A helical protein surface that mixes acidic, basic and aromatic side chains poses a difficult chemical problem. A binder has to cover the nonpolar patches while giving each nearby charge either a partner or continued access to water. The target here, a DUF1484 domain-containing protein from Noviherbaspirillum, presented such a surface to a 125-residue nanobody. All structures and binding effects described below were computed, and none was measured.

Target sequence: MEINRIKQQLARVEQSIEFAREMCERNTQKQICASLRSLNRESAQLKYSLADTRHDEAFRNYGEHLRDTGEFLMRSSERLQHKDTRSALVQLHDELFVLADYLQ

Starting nanobody sequence: QVQLQESGGGLVQPGGSLRLSCAASGFTFKPKVMGWFRQAPGKEREFVAASNTKLGSTNYADSVKGRFTISTDNAKNTVYLQMNSLNSGDTAVYYCAAGFGLFDLDLEPEDVAYWGQGTQVTVSS

Backbone model:
């Protein structure tokens, strides 16, 4: 597993989270916003840990979590009328799944 | 759709014990972090305890550490708070809370996706 690929993909995920959060601030969907805040905090923690971190059980558990969260965001986006917010969540879902594949 | 229903509150004497329960239903997406906050009259809602229901890790506020124990029954989608050695400072409305984190158990109110309606705990002197 290539740490540099993980770091590059995590940076793409962080950018997608920030874009989605900006869109979410104009929305009353509390659960989506809470999900994005959790992703933001935990992605920052993962980024810090990559230099010293093993790539076993902890990474697999987080990868599974990213897939679950991405599925939640995709399903939530299907009910939104605001196109920019929907697109941001779909893009984030795609980036989360790529990252989850790397953490496998 | 997700509903969190607390129970087990009541009136108890100092030094006594209570066990709170929070039954969760209506999941489209199961939250992995569940916990408890409390709010005394005139105060802000404060963190009490949280658990990751998959990993089993826990976190407690300093004011309750050693006296309160959070646990789960995943078959019943229920989280519990065992409260021992209660004192007047524990008097509050206790709220069940659920969030989307995996390993970050330092919950803030804005991290909470779902709240229960609360159950009153009163420790009478």
């Amino acid at each position: 597993m290539e740490i540099n690929r993980i770091k590059q993909q995590l940076a793409r995920v962080e950018q997608s989270i920030e874009f989605a959060r900006e869109m979410c601030e104009r929305n009353t969907q509390k659960q989506i916003c809470a999900s994005l805040r959790s992703l933001n905090r935990e992605s920052a923690q993962l980024k810090y840990s990559l230099a010293d971190t093993r790539h076993d059980e902890a990474f697999r558990n987080y990868g599974e979590h990213l897939r679950d969260t991405g599925e939640f965001l995709m399903r939530s986006s299907e009910r939104l009328q605001h196109k920019d917010t929907r697109s941001a969540l779909v893009q984030l879902h795609d980036e989360l799944f790529v990252l989850a594949d790397y953490l496998q | 759709q997700v509903q969190l229903q607390e129970s087990g509150g009541g009136l108890v004497q100092p030094g006594g014990s209570l066990r709170l329960s929070c039954a969760a239903s209506g999941f489209t997406f199961k939250p992995k972090v569940m916990g408890w906050f409390r709010q005394a009259p005139g105060k802000e809602r404060e963190f009490v305890a949280a658990s990751n229901t998959k990993l089993g890790s826990t976190n407690y506020a300093d004011s309750v550490k050693g006296r309160f124990t959070i646990s789960t029954d995943n078959a019943k989608n229920t989280v519990y708070l065992q409260m021992n050695s209660l004192n007047s400072g524990d008097t509050a409305v206790y709220y069940c809370a659920a969030g989307f984190g995996l390993f970050d158990l330092d919950l803030e109110p804005e991290d909470v996706a779902y709240w229960g309606q609360g159950t009153q705990v009163t420790v009478s002197s």

Residues are numbered sequentially along each chain, without an antibody numbering scheme. In the starting model, the nanobody's CDR3 loop made most of the contacts, including backbone hydrogen bonds to target Glu42 and salt bridges to target Arg37 and Arg41. From CDR1 and CDR2, Lys32 and Lys54 paired with target Asp68 and Glu64, respectively. Every change was made in the nanobody, and each variant was compared with the parent sequence, meaning the best design up to that point.

G101L, in CDR3, was far inferior by the score. Gly101 had only grazed target Ser38, Glu42 and His65, and with leucine in its place no reliable binding arrangement emerged. Replacing glycine adds bulk and restricts the backbone, and the loop as it then stood may have accommodated the branched side chain poorly.

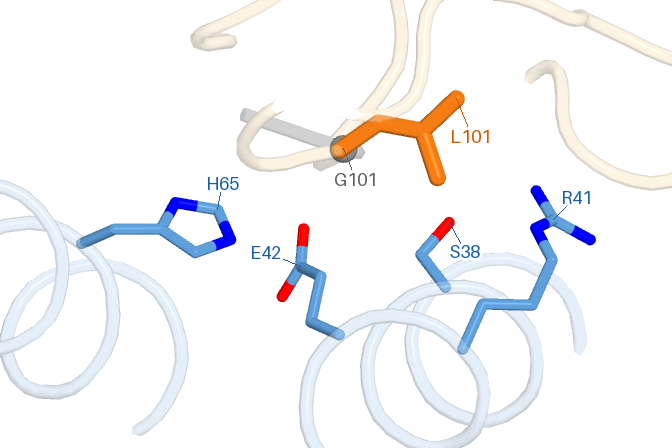
G101L is shown with target Ser38, Arg41, Glu42 and His65, with the old side chain in gray, the new one in orange and target residues in blue. The close-ups each come from a single predicted structure, whose polar contacts are dashed; the discussion ignores those that don't recur across predictions.

E110L was predicted to bind much more weakly. Glu110 of CDR3 had rested against target Arg37, whereas the leucine variant could not be placed on the target with confidence. Although the original contact was not a salt bridge, a negative charge plausibly suited the surroundings of an arginine better than a hydrocarbon did.

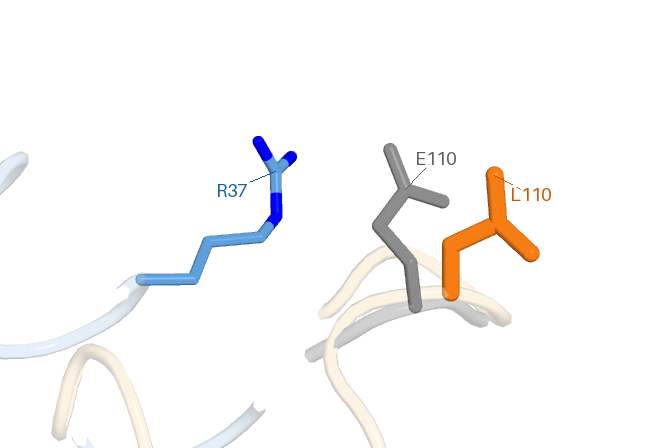
E110L is shown near target Arg37, with the variant laid onto the parent's pose.

With F103M, the design was greatly inferior by the score. Phe103 of CDR3 had lain against target Glu42, Gln45 and Tyr62 while its backbone hydrogen-bonded to Glu42. The methionine variant had no dependable pose, suggesting that a flexible chain could not replace the broad, rigid ring.

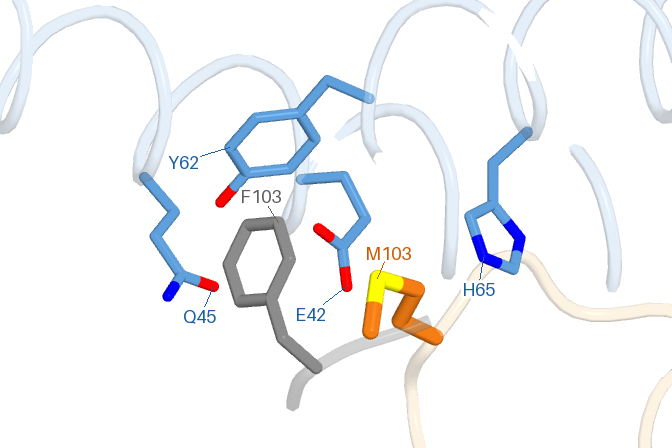
F103M is shown with target Glu42, Gln45, Tyr62 and His65.

F103L was also predicted to bind far more weakly, again leaving the complex poorly defined. Leucine, like methionine, preserved nonpolar character but removed the aromatic face that had met target Tyr62. Together, the two variants implied that the size and shape of phenylalanine mattered here.

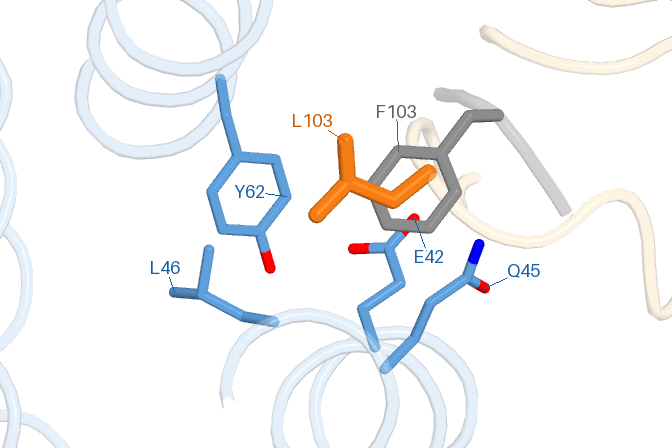
F103L is shown with target Glu42, Gln45, Leu46 and Tyr62.

G101D proved far inferior by the score. The glancing contacts of glycine gave way to an uncertain pose. Aspartate would have brought a carboxylate close to that of target Glu42, so repulsion and the cost of shedding water were plausible causes.

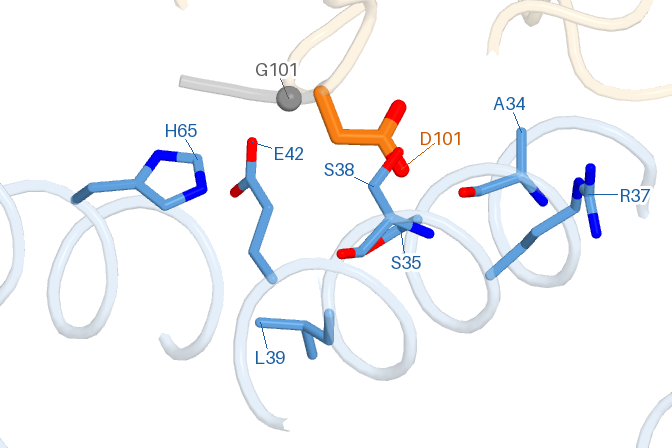
G101D is shown near target Ser38, Glu42 and His65, with the variant laid onto the parent's pose.

G101M left predicted binding essentially unchanged. Unlike glycine, methionine packed against target Ser38, and nanobody Glu108 gained a salt bridge to target Arg37. There was evidently room for a side chain, at least a flexible and uncharged one, but the extra contacts brought no net advantage. The starting sequence remained the parent.

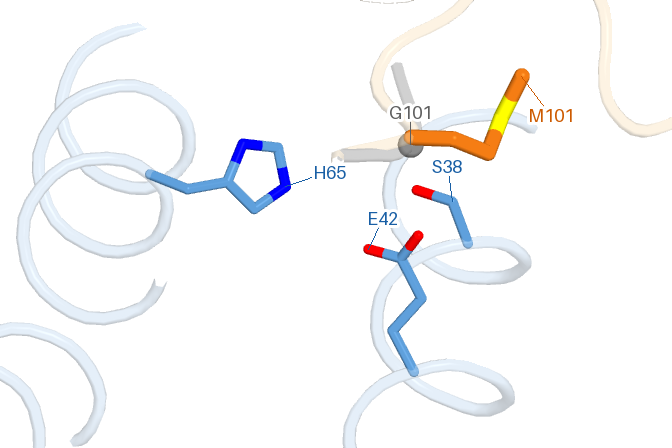
G101M is shown with target Ser38, Glu42 and His65.

L102F, in CDR3, was predicted to bind more tightly and became the parent sequence. Phenylalanine kept the same partners as leucine, packing against target Asn61, Tyr62 and His65 and retaining the backbone hydrogen bond to Glu42. Neighbouring Phe103 lost its contact with target Gln45. Since residue 102 acquired no new partner, the gain probably reflected a larger, flatter side chain fitting better against the tyrosine and histidine rings.

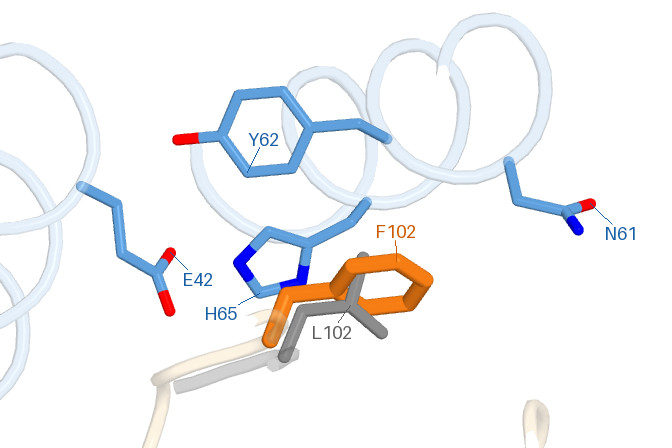
L102F is shown with target Glu42, Asn61, Tyr62 and His65.

F100L was about equal to the new parent by the score and was not retained. Leucine reproduced the packing of this CDR3 phenylalanine against target Gln31, Ser35 and Phe72. Its backbone hydrogen bond to target His65 disappeared, as did one that nanobody Glu110 made to target Arg37 in the parent, without evident cost. Nonpolar bulk therefore seemed sufficient at position 100.

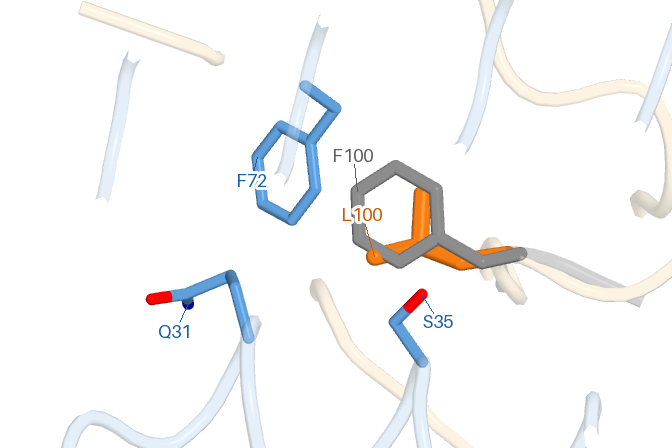
F100L is shown with target Gln31, Ser35 and Phe72.

For Y114R, predicted binding was much weaker. Tyr114 of CDR3 had packed against target Gln31, but arginine found no lasting partner. Nanobody Ala113 also lost its packing against Gln31, and nanobody Phe29 lost contacts that it made with target Glu71 and Arg75 in the parent. New packing between nanobody Asp104 and target Arg41 did not compensate. The spread of these losses suggested that the tyrosine ring helped to seat both CDR3 and CDR1.

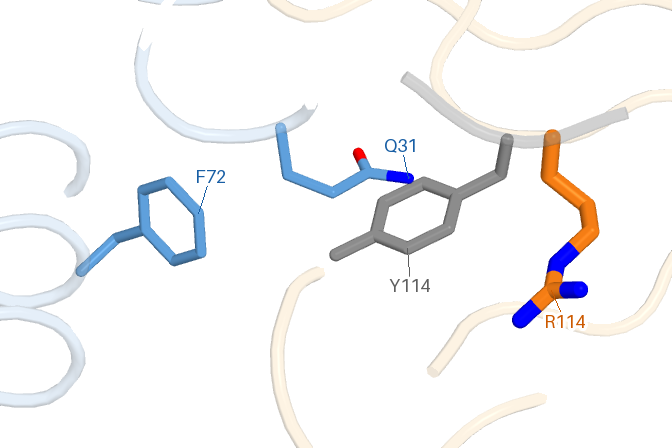
Y114R is shown with target Gln31 and Phe72.

D111S was markedly inferior by the score. Asp111 of CDR3 had formed a salt bridge with target Arg41, and the serine variant yielded no trustworthy pose. A short, neutral hydroxyl side chain cannot balance the charge of an arginine, so the ion pair was probably an important anchor.

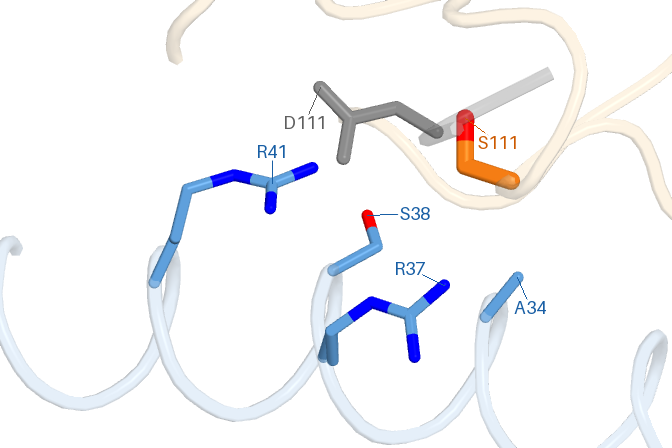
D111S is shown with target Ala34, Arg37, Ser38 and Arg41.

G101L, now made alongside Phe102, was superior by the score and was carried forward. Where glycine had scarcely reached the target, leucine packed against Ser38 and Glu42, and nanobody Phe100 gained contact with target Thr69. This came at the expense of nanobody Phe29 packing against target Arg75, Asp104 packing against target Glu42, and the Glu110 backbone hydrogen bond to target Arg37. The same change had been highly unfavourable beside Leu102. Phe102 may have seated the loop so that leucine could fill the gap, although the contacts did not establish how.

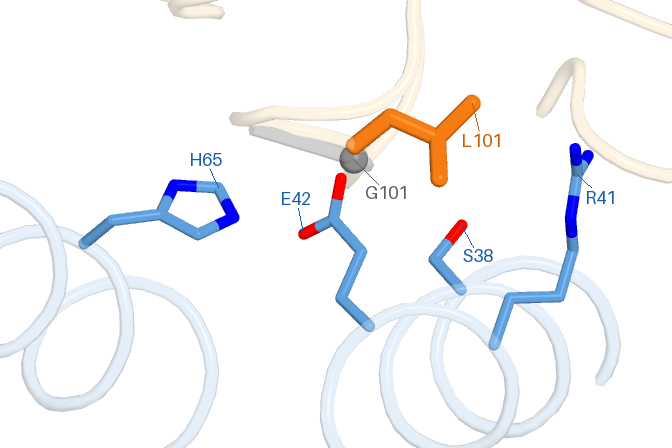
G101L is shown with target Ser38, Arg41, Glu42 and His65.

F102T was predicted to bind far more weakly than this parent. The ring had covered target Asn61, Tyr62 and His65, whereas threonine left no well-supported complex. Being small and partly polar, it presumably could not span that patch. The preference for phenylalanine over leucine, and the loss with threonine, both pointed to a need for a large nonpolar surface.

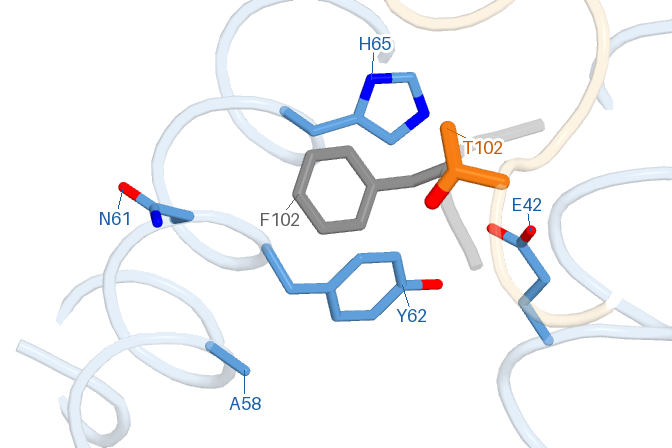
F102T is shown near target Glu42, Asn61, Tyr62 and His65, with the variant laid onto the parent's pose.

D104A, in CDR3, made little difference to predicted binding, and the parent was kept. Aspartate had formed a salt bridge with target Arg41 and had both hydrogen-bonded to and packed against target Gln45. Alanine retained only the backbone hydrogen bond to target Glu42. However, nanobody Asp106 now paired with Arg41, and Phe103 regained contact with Gln45. These neighbours may have made up the loss, which would explain why this aspartate was more dispensable than Asp111.

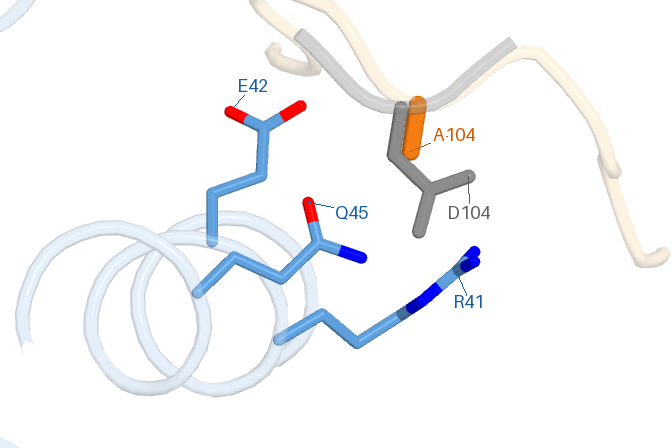
D104A is shown with target Arg41, Glu42 and Gln45.

F29R, in CDR1, came out far inferior by the score. Phenylalanine had packed against target Asp68 and Glu71, yet arginine formed a salt bridge with neither acid. It instead hydrogen-bonded to target Ser35 and Thr69 and lay against Thr69 and Phe72, while nanobody Phe100 lost its own contact with Thr69. Arginine may thus have intruded on Phe100 while placing a charge where nothing balanced it.

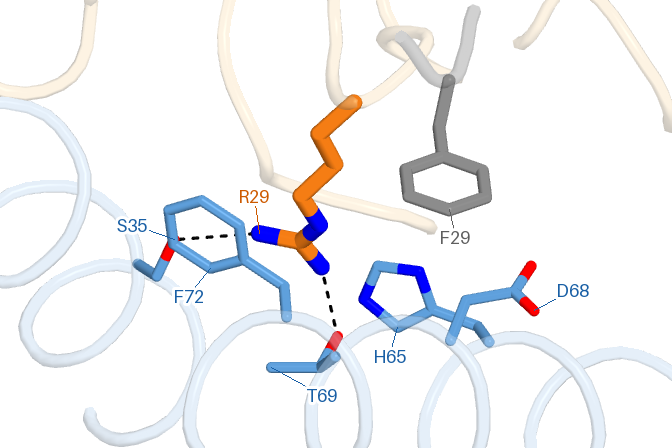
F29R is shown with target Ser35, His65, Asp68, Thr69 and Phe72, with the parent laid onto the variant's pose.

L101D led to much weaker predicted binding. Leucine had packed against target Ser38 and Glu42, and with aspartate the pose became uncertain. Aspartate was therefore unfavourable whether leucine or phenylalanine followed it, consistent with repulsion from target Glu42.

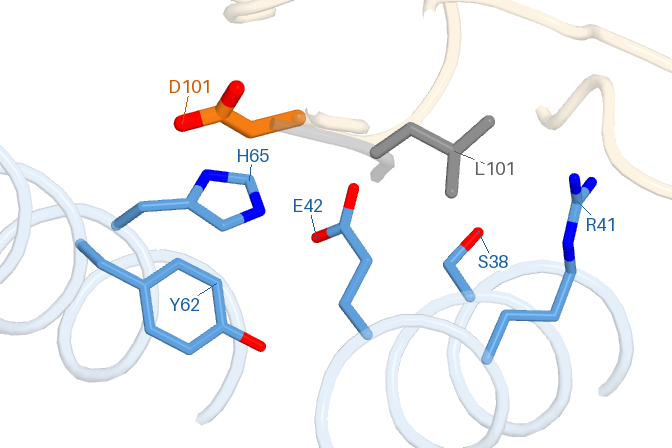
L101D is shown near target Ser38, Arg41, Glu42 and His65, with the variant laid onto the parent's pose.

T28D, in CDR1, was inferior by the score. Threonine had hydrogen-bonded to target Arg75, whereas aspartate hardly reached it despite the opposite charge. Contacts shifted elsewhere, with nanobody Phe29 meeting target Thr69, Phe100 exchanging Thr69 for target Ala34, and Leu55 of CDR2 meeting target Asn61. An existing hydrogen bond had apparently been traded for an ion pair that did not form.

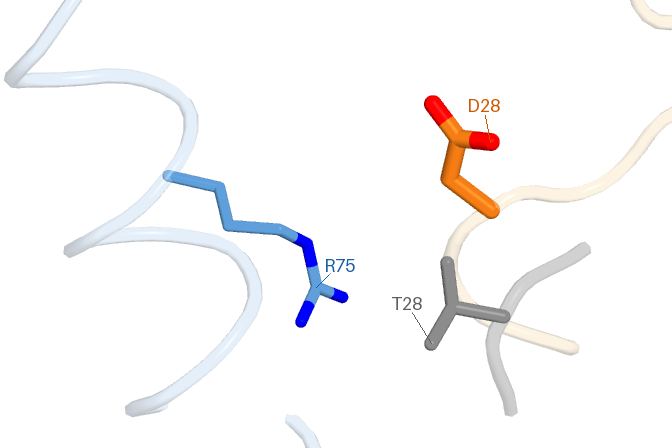
T28D is shown with target Arg75.

The best design overall was G101L+L102F, which was far superior to the starting nanobody by the score and had a confidently predicted interface.

Final nanobody sequence: QVQLQESGGGLVQPGGSLRLSCAASGFTFKPKVMGWFRQAPGKEREFVAASNTKLGSTNYADSVKGRFTISTDNAKNTVYLQMNSLNSGDTAVYYCAAGFLFFDLDLEPEDVAYWGQGTQVTVSS

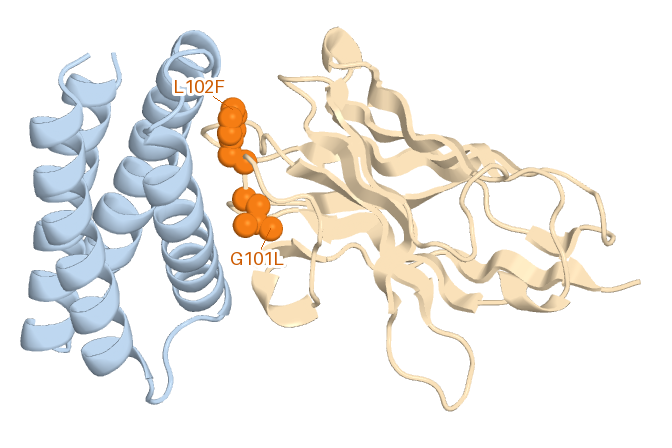
The whole final complex is shown with the target in pale blue, the nanobody in pale orange and the side chains changed by G101L+L102F as orange spheres.

Taken together, the predictions favoured a nonpolar stretch of CDR3 whose backbone hydrogen-bonded to target Glu42. Phenylalanine was preferred at nanobody position 102, against target Asn61, Tyr62 and His65, and at 103, against target Glu42 and Tyr62. Position 100 accepted either phenylalanine or leucine. Leucine at 101 was favoured over target Ser38 and Glu42, but only once Phe102 was present. Around this core, the models favoured acidic residues at 110 and 111 facing target Arg37 and Arg41, while the side chain of Asp104 was dispensable. At the margins they preferred Tyr114 against target Gln31, Phe29 against target Asp68 and Glu71, and Thr28 as a hydrogen-bonding partner for target Arg75.

The predictions argued against an acid at 101, smaller or non-aromatic side chains at 102 and 103, and removal of the charge at 110 or 111. They also disfavoured arginine at 29 or 114 and aspartate at 28. On this surface, an opposite charge nearby was not sufficient reason to give up a ring or a hydrogen bond that already fitted.